Client: How can a nanobody grip a surface where greasy methionines, which offer little to hydrogen-bond with, lie beside polar and charged groups? The target is an HPr family phosphocarrier protein from a Clostridiales bacterium.

Target sequence: MTTIKPHTRAHIRLSNQTEVISFIQDLCKQEDSFAIENSTGNHRVNAKSVIGVMYTMMDFPEELYLVNDTNDGFIPSFVDAYRIP

Starting nanobody: QVQLVESGGGLVQAGGSLRLSCGASGTLLSKMGVGWYRQASGKQRELVASIFNRFLRFYADSVKGRFTISRDNAKNTVYLQMNSLKPEDTAVYYCKAVRNSKRKVDQYWGQGTQVTVSS

Predicted complex (target, then binder):
């Protein structure tokens, strides 16, 4: 819990490497920089990195939160297919 | 019932080698991401290595070039080959297996195996 300013996060689930690759391919259509962080935000990876996302799924499989580091609040609509409560 | 059982730990001199095994029952490790974690006394548990398939593995910087993770699907077993061991590798080593699906996440831990590296 170290958030200094508000930011929007999308809570997502990715089931396997095929889904990770598809997710990243769609994400790469955006110029924006994206991160995936855990619940507390103390672990962050480049959301466009396959290996980074995969090992985060090992450590924090239920705590994948997508963050747009370029345009806070903008989450591409394709992400809705991966959202969980 | 899913069980993960680690074996292969023990006492070894610095510079030596050990191979840890993580055998599973009640699930197929070939369908899961599998990782080795370690916890030294007084420290938090840390991910050491993980394997997702034959072509995708991860290693912590502290073990790169010394440790190798592998999987034998016929034996439903994941291995951690540890070479050039150092005293700082002393820890309890745990196996973790994770399978995500659209509806749930399955996570399983083994009981741990002690590795002690003496000077």
């Amino acid at each position: 819990m170290t958030t200094i300013k508000p930011h929007t996060r999308a809570h997502i689930r990715l089931s396997n490497q095929t889904e990770v690759i598809s997710f990243i391919q769609d994400l790469c259509k955006q110029e924006d920089s994206f991160a995936i962080e855990n619940s507390t935000g103390n672990h962050r990876v480049n959301a466009k990195s396959v290996i980074g996302v995969m090992y985060t799924m090992m450590d924090f499989p239920e705590e994948l939160y997508l963050v747009n580091d370029t345009n806070d609040g903008f989450i591409p609509s394709f992400v809705d297919a991966y959202r969980i409560p | 019932q899913v069980q993960l059982v680690e074996s292969g730990g023990g006492l070894v001199q610095a510079g030596g080698s050990l191979r840890l095994s993580c055998g599973a029952s009640g699930t197929l490790l070939s369908k899961m991401g599998v990782g080795w974690y370690r916890q030294a006394s007084g420290k938090q548990r840390e991910l050491v290595a993980s394997i997702f398939n034959r072509f995708l593995r991860f290693y912590a910087d502290s073990v790169k070039g010394r440790f190798t993770i592998s999987r034998d699907n016929a034996k439903n077993t994941v291995y951690l080959q540890m070479n050039s061991l150092k005293p700082e590798d002393t820890a309890v080593y745990y196996c973790k297996a994770v399978r995500n699906s659209k509806r749930k996440v399955d996570q399983y831990w083994g009981q741990g195996t002690q590795v002690t590296v003496s000077s």

Consultant: It has to cover nonpolar surface without leaving polar groups buried and unpaired. Every complex here is a model, and the outcomes are predicted from those models rather than measured. Numbering runs sequentially along each chain, not by an antibody scheme. Each step is compared with the reference, the best design so far.

Client: The first step pairs Ser101→Phe with Arg103→Leu in the binder's CDR3. Ser101 grazes target Arg13 and Ser15, and the Arg103 backbone hydrogen-bonds to Arg13. What happens?

Consultant: The pair gives a predicted loss, so the starting design stays the reference. Phe101 makes no more contact than serine, and the hydrogen bond from 103 disappears. Greasy side chains may gain little at this polar edge, though neither mutation can be blamed alone.

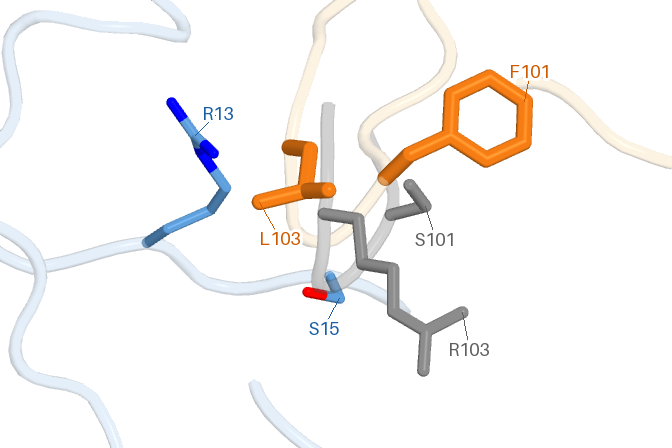
Ser101→Phe and Arg103→Leu near target Arg13 and Ser15, with old side chains gray, new ones orange and target residues blue. Each close-up shows one of several predicted models, with close polar atoms joined by dashes; the text goes by what most predictions agree on, which may be fewer bonds.

Client: What about Phe58→Leu in CDR2, where the ring rests on target Tyr55?

Consultant: That is a predicted gain, and it becomes the reference. Leucine keeps Tyr55 and reaches target Ile51, which binder Leu56 gives up. A smaller, more flexible side chain probably fits this part of the helix better than a rigid ring.

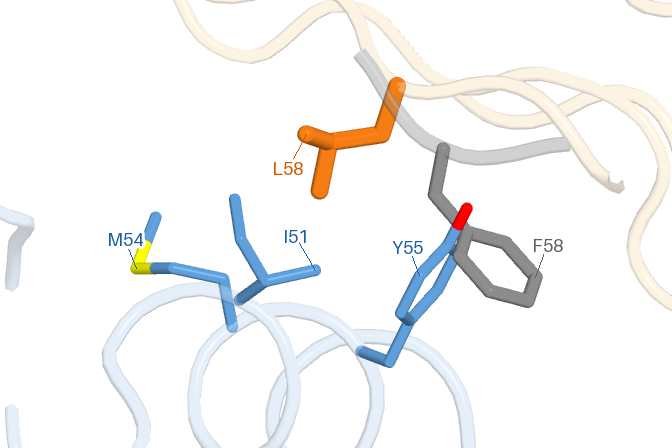
Phe58→Leu beside target Ile51, Met54 and Tyr55.

Client: Binder Leu56, also in CDR2, now lies against target Gln17 and Met54. How does Leu56→Ser fare?

Consultant: It brings a predicted loss. Serine hydrogen-bonds to Gln17 but leaves Met54, and the new bond apparently cannot repay the lost nonpolar contact.

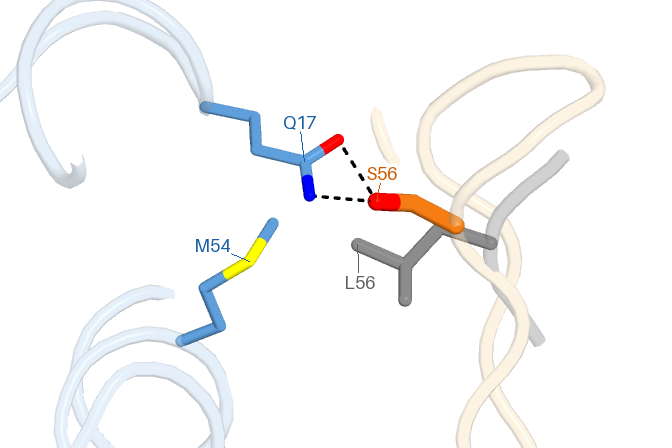
Leu56→Ser with target Gln17 and Met54.

Client: And Phe52→Leu, at a CDR2 ring that sits on target Met54 and Met58?

Consultant: Another predicted loss. Leucine still touches both methionines, but binder Leu58 loses target Ile51. The broad aromatic face may cover the methionines better and help hold the loop in place.

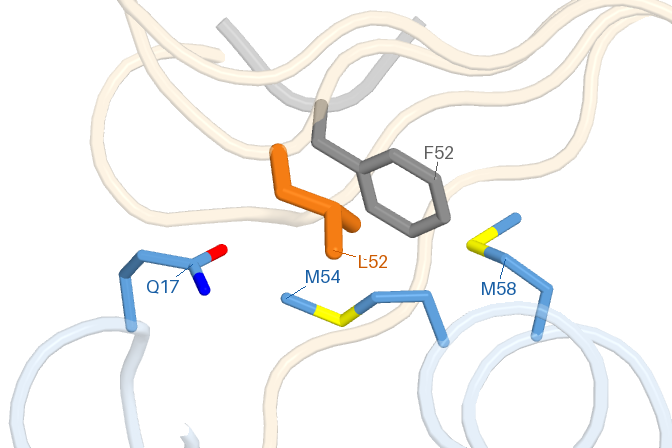
Phe52→Leu with target Gln17, Met54 and Met58.

Client: Suppose the leucine against target Gln17 and Met54 changes another way, Leu56→Ala?

Consultant: The models give a loss here too. Alanine hardly reaches either residue. Since serine also falls short, the position seems to need leucine's reach, and Leu56 stays.

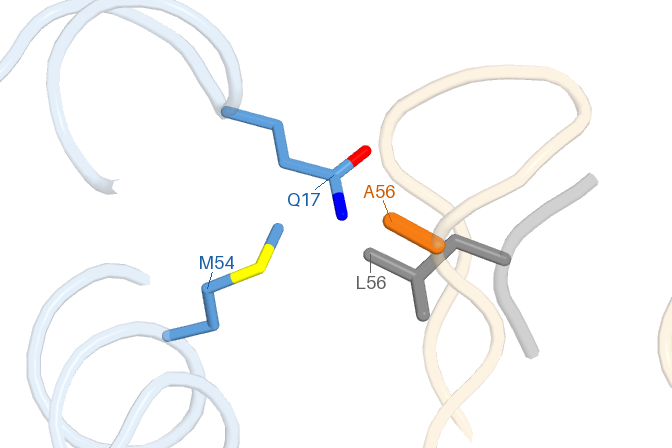
Leu56→Ala with target Gln17 and Met54.

Client: In CDR3, Asn100 hydrogen-bonds to the backbone of target Leu14 and contacts Ser15. What does Asn100→Phe do?

Consultant: A gain is predicted, and Phe100 is carried forward. The ring gives up that bond, keeps Ser15 and adds target Met57 and Pro61. Binder Ser101 gains a backbone hydrogen bond to Ser15, and binder Leu58 picks up target Met54. Covering methionine and proline is likely worth more than the amide's bond.

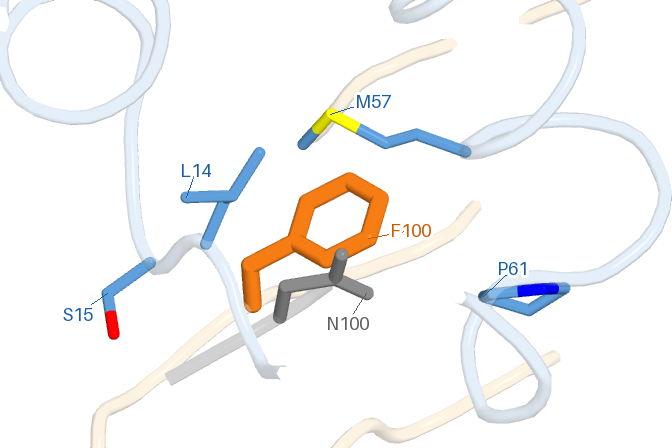
Asn100→Phe among target Leu14, Ser15, Met57 and Pro61.

Client: Next is Gly33→Leu in CDR1. The glycine only brushes target Met58.

Consultant: This yields a large predicted gain and a new reference. Leucine presses on target Met57 and Met58, probably filling space that glycine leaves empty. Its neighbors rearrange: binder Tyr37, Leu47 and Ser50 close on Met58 as Phe52 and Val98 leave it, and Leu56 releases target Met54.

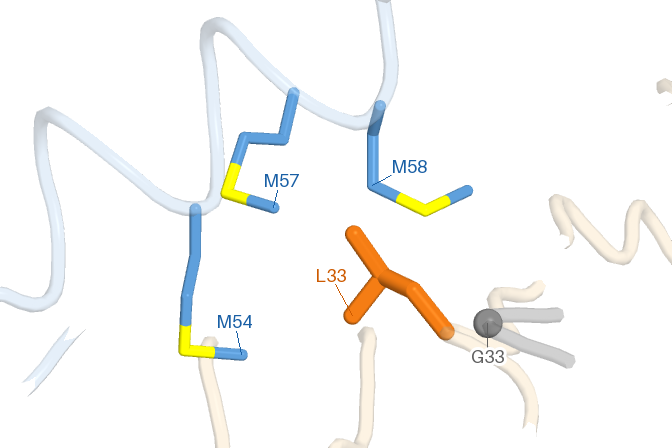
Gly33→Leu with target Met54, Met57 and Met58.

Client: Gln107 in CDR3 leans on target Pro61. How about Gln107→Pro?

Consultant: The result is a predicted loss. Proline holds no lasting contact with the target, and binder Ser101 loses a backbone hydrogen bond to target Arg13. Proline may be too short to reach, and its constrained backbone may disturb the loop.

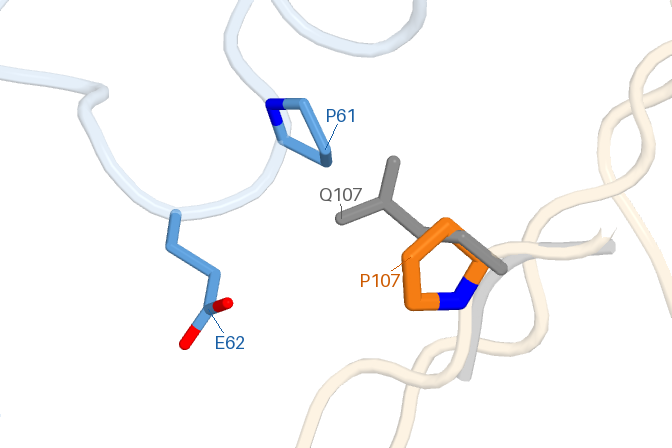
Gln107→Pro near target Pro61 and Glu62.

Client: What follows from Ser50→Arg, where the CDR2 serine is tucked against target Met58?

Consultant: A large predicted loss follows. The variant has no reliable modeled pose, so its contacts are unknown. Plausibly, a long, charged side chain cannot fit where a small one meets methionine.

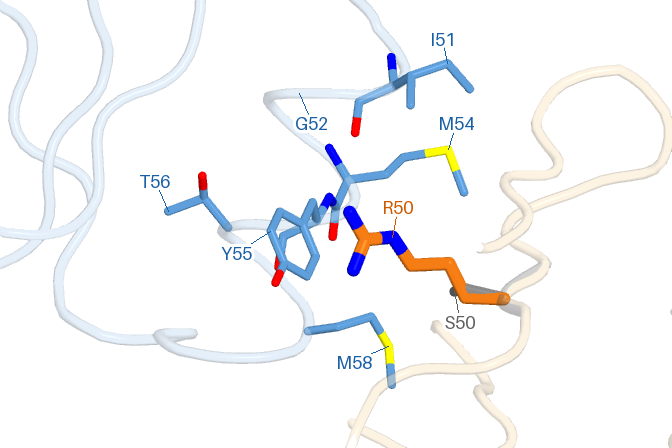
Ser50→Arg laid onto the earlier design's pose, with target Ile51, Gly52, Met54, Tyr55, Thr56 and Met58.

Client: Binder Phe100 covers target Ser15, Met57 and Pro61. And with Phe100→Trp?

Consultant: The prediction is a loss, although tryptophan keeps those partners, adds target Arg13 and hydrogen-bonds to the Pro61 backbone. Meanwhile, binder Lys102 loses its bond to the backbone of target Ala81, and binder Val105 leaves Arg13. The larger ring may gain its contacts by displacing the rest of CDR3.

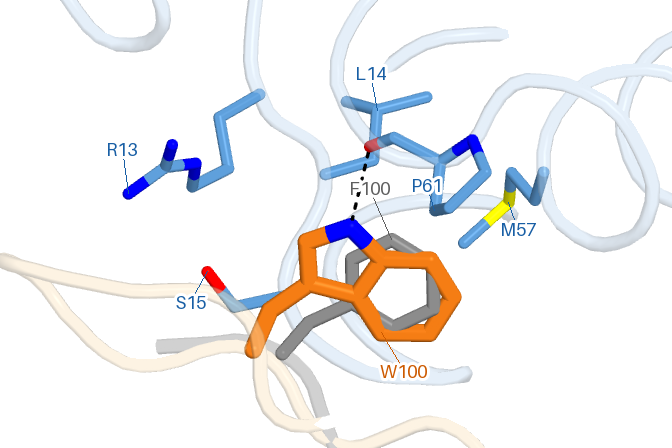
Phe100→Trp among target Arg13, Leu14, Ser15, Met57 and Pro61.

Client: Does Ser30→Asn matter? That CDR1 serine has no persistent target contact.

Consultant: The predicted outcome is essentially unchanged, so Ser30 stays. Asparagine also remains clear of the target, which probably explains the indifference, even though binder Phe52 loses contact with target Met54.

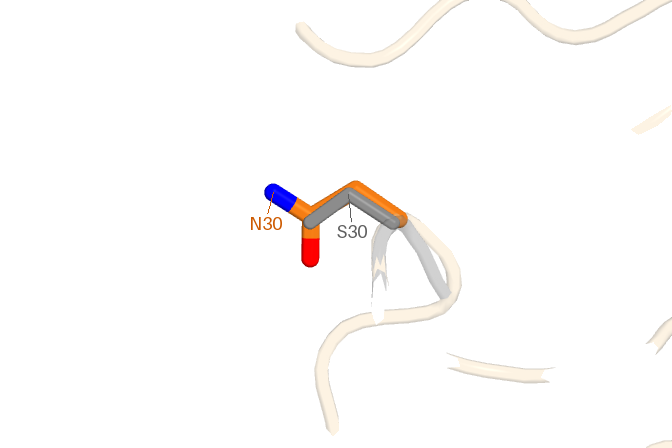
Ser30→Asn, with no target residue close enough to be drawn.

Client: Binder Leu58 now touches target Ile51, Met54 and Tyr55. What about Leu58→Val?

Consultant: Neither gain nor loss is predicted. Valine keeps all of those partners, so a shorter branched side chain seems sufficient. The reference keeps leucine.

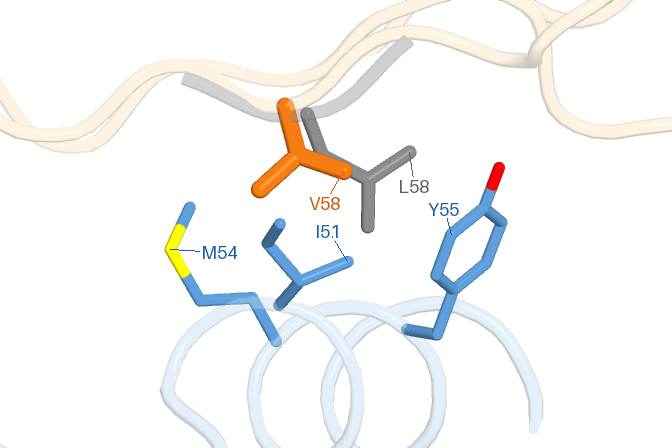
Leu58→Val beside target Ile51, Met54 and Tyr55.

Client: And Leu58→Gln, facing the same target residues?

Consultant: Again the prediction is about level, and leucine stays. Glutamine keeps Ile51 and Met54 but drops Tyr55. Perhaps its amide can stay near water while its methylenes make contact. Avoiding the original ring seems to matter more here than being strictly nonpolar.

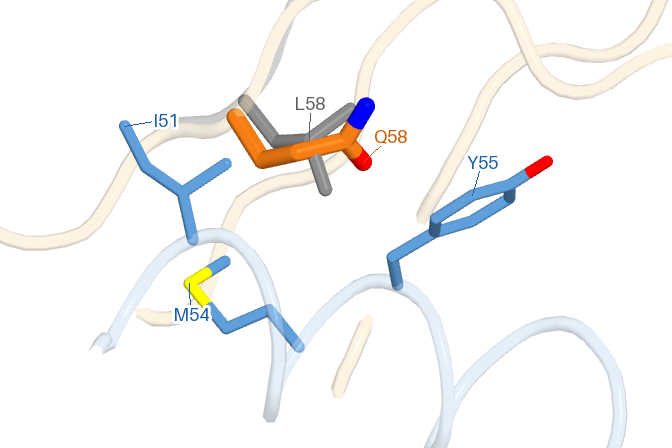
Leu58→Gln beside target Ile51, Met54 and Tyr55.

Client: Arg57 in CDR2 just skims target Ile51 and Met54. How does Arg57→Pro turn out?

Consultant: It comes out as a predicted loss. Proline makes no stable contact, and the loop's contacts shift. Binder Arg54 and Phe55 gain target Gln17, and Phe55 also gains Val20, but binder Phe52 loses both and Leu56 loses target Ile21. Proline probably reshapes the backbone at the expense of more useful packing.

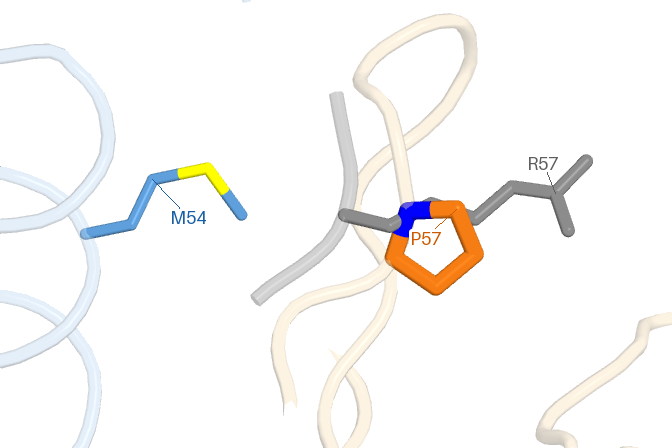
Arg57→Pro near target Met54.

Client: Now take Phe55→Gly with Arg57→Thr, both in CDR2. Phe55 has no consistent target contact, and Arg57 has only its glancing ones with target Ile51 and Met54.

Consultant: Together they make a predicted gain, and both enter the reference. Thr57 stays as peripheral as arginine, while the Gly55 backbone hydrogen-bonds to target Gln17. Binder Asn53 and Arg54 also gain bonds to Gln17, though Leu56 loses target Ile21. Glycine may let the turn wrap around the glutamine, but the credit belongs to the pair.

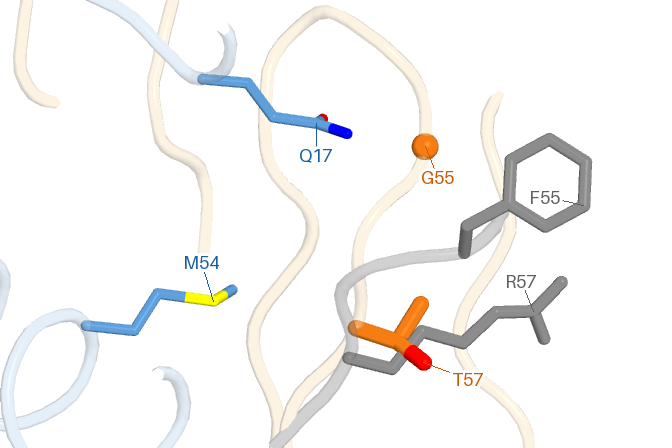
Phe55→Gly and Arg57→Thr with target Gln17 and Met54.

Client: By now binder Phe52 spans target Asn16, Gln17, Val20, Met54 and Met57. What is the effect of Phe52→Glu?

Consultant: The models predict a large loss. Glutamate keeps Asn16 and Gln17 and hydrogen-bonds to the Gln17 backbone and target Thr18, but abandons Val20 and both methionines. Binder Asn53 and Arg54 lose their bonds to Gln17. A carboxylate is likely a poor substitute for a ring over this nonpolar patch.

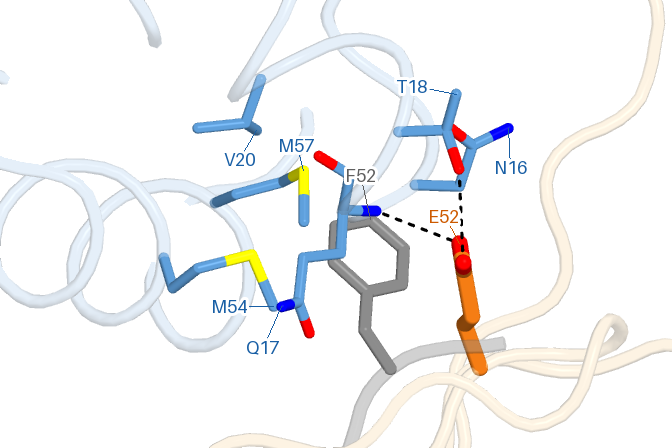
Phe52→Glu among target Asn16, Gln17, Thr18, Val20, Met54 and Met57.

Client: Gly35 in CDR1 makes only faint contact with target Met58. What about Gly35→Ile?

Consultant: That carries a large predicted loss. Isoleucine does meet Met58, as binder Phe52 and Leu58 now do, but binder Tyr37 shifts its packing from Met58 to target Asp59. Binder Leu33 loses target Met57, and Phe52 loses target Gln17. Glycine probably leaves room that Met58 needs, so added bulk pushes the interface out of register.

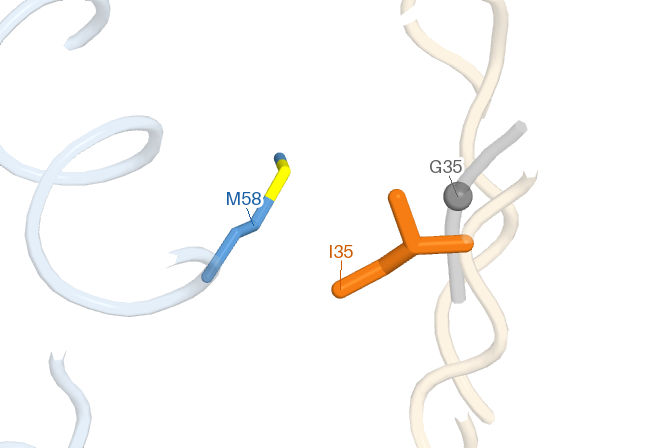
Gly35→Ile beside target Met58.

Client: How about Phe52→Trp with Val105→Ala? Phe52 has its patch of target Asn16, Gln17, Val20, Met54 and Met57, while Val105 in CDR3 touches target Arg13, Pro61 and Glu62.

Consultant: The combination ends in a predicted loss. Tryptophan keeps the same partners, while alanine loses Arg13 and gains a backbone hydrogen bond to Glu62. Binder Ser101 and Arg103 gain backbone bonds too, but Asn53, Gly55 and Leu56 all lose theirs to target Gln17. The bigger ring may pry that turn away, although the two mutations' effects cannot be separated.

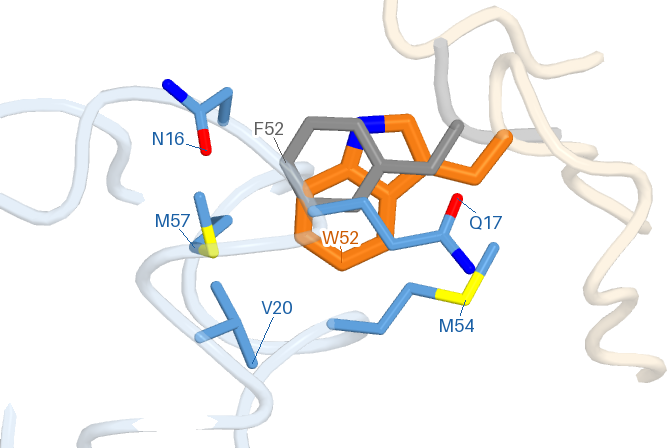
Phe52→Trp among target Asn16, Gln17, Val20, Met54 and Met57.

Client: Which design is best overall?

Consultant: The one carrying Gly33→Leu, Phe55→Gly, Arg57→Thr, Phe58→Leu and Asn100→Phe. It shows a large predicted gain over the start, and its interface is modeled with confidence.

Final nanobody: QVQLVESGGGLVQAGGSLRLSCGASGTLLSKMLVGWYRQASGKQRELVASIFNRGLTLYADSVKGRFTISRDNAKNTVYLQMNSLKPEDTAVYYCKAVRFSKRKVDQYWGQGTQVTVSS

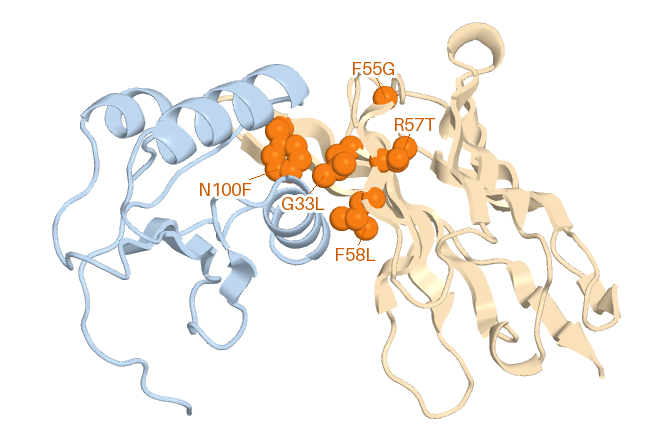
The whole final complex, with the target pale blue, the binder pale orange and side chains that differ from the start as orange spheres.

Client: So what does this target want from a binder?

Consultant: The predictions favor well-fitted nonpolar cover over target Met54, Met57 and Met58. On the binder, that means leucine at 33, phenylalanine at 52 and 100, and leucine's reach at 56. Position 58 is more forgiving, accepting leucine, valine or glutamine. Small residues at 35 and 50 appear to leave room for target Met58, which binder Tyr37, Leu47 and Lys96 also surround.

Around that core, the models favor keeping the hydrogen bonds: binder Tyr37 to target Asp59, the CDR3 backbone to target Arg13, and the CDR2 turn, with Gly55 and Thr57 taken together, to target Gln17. They disfavor charge at binder positions 50 and 52, bulk at 35, tryptophan at 100 and proline at 57 or 107. An added contact seems to help only when it leaves enough of the neighboring packing and hydrogen bonds in place.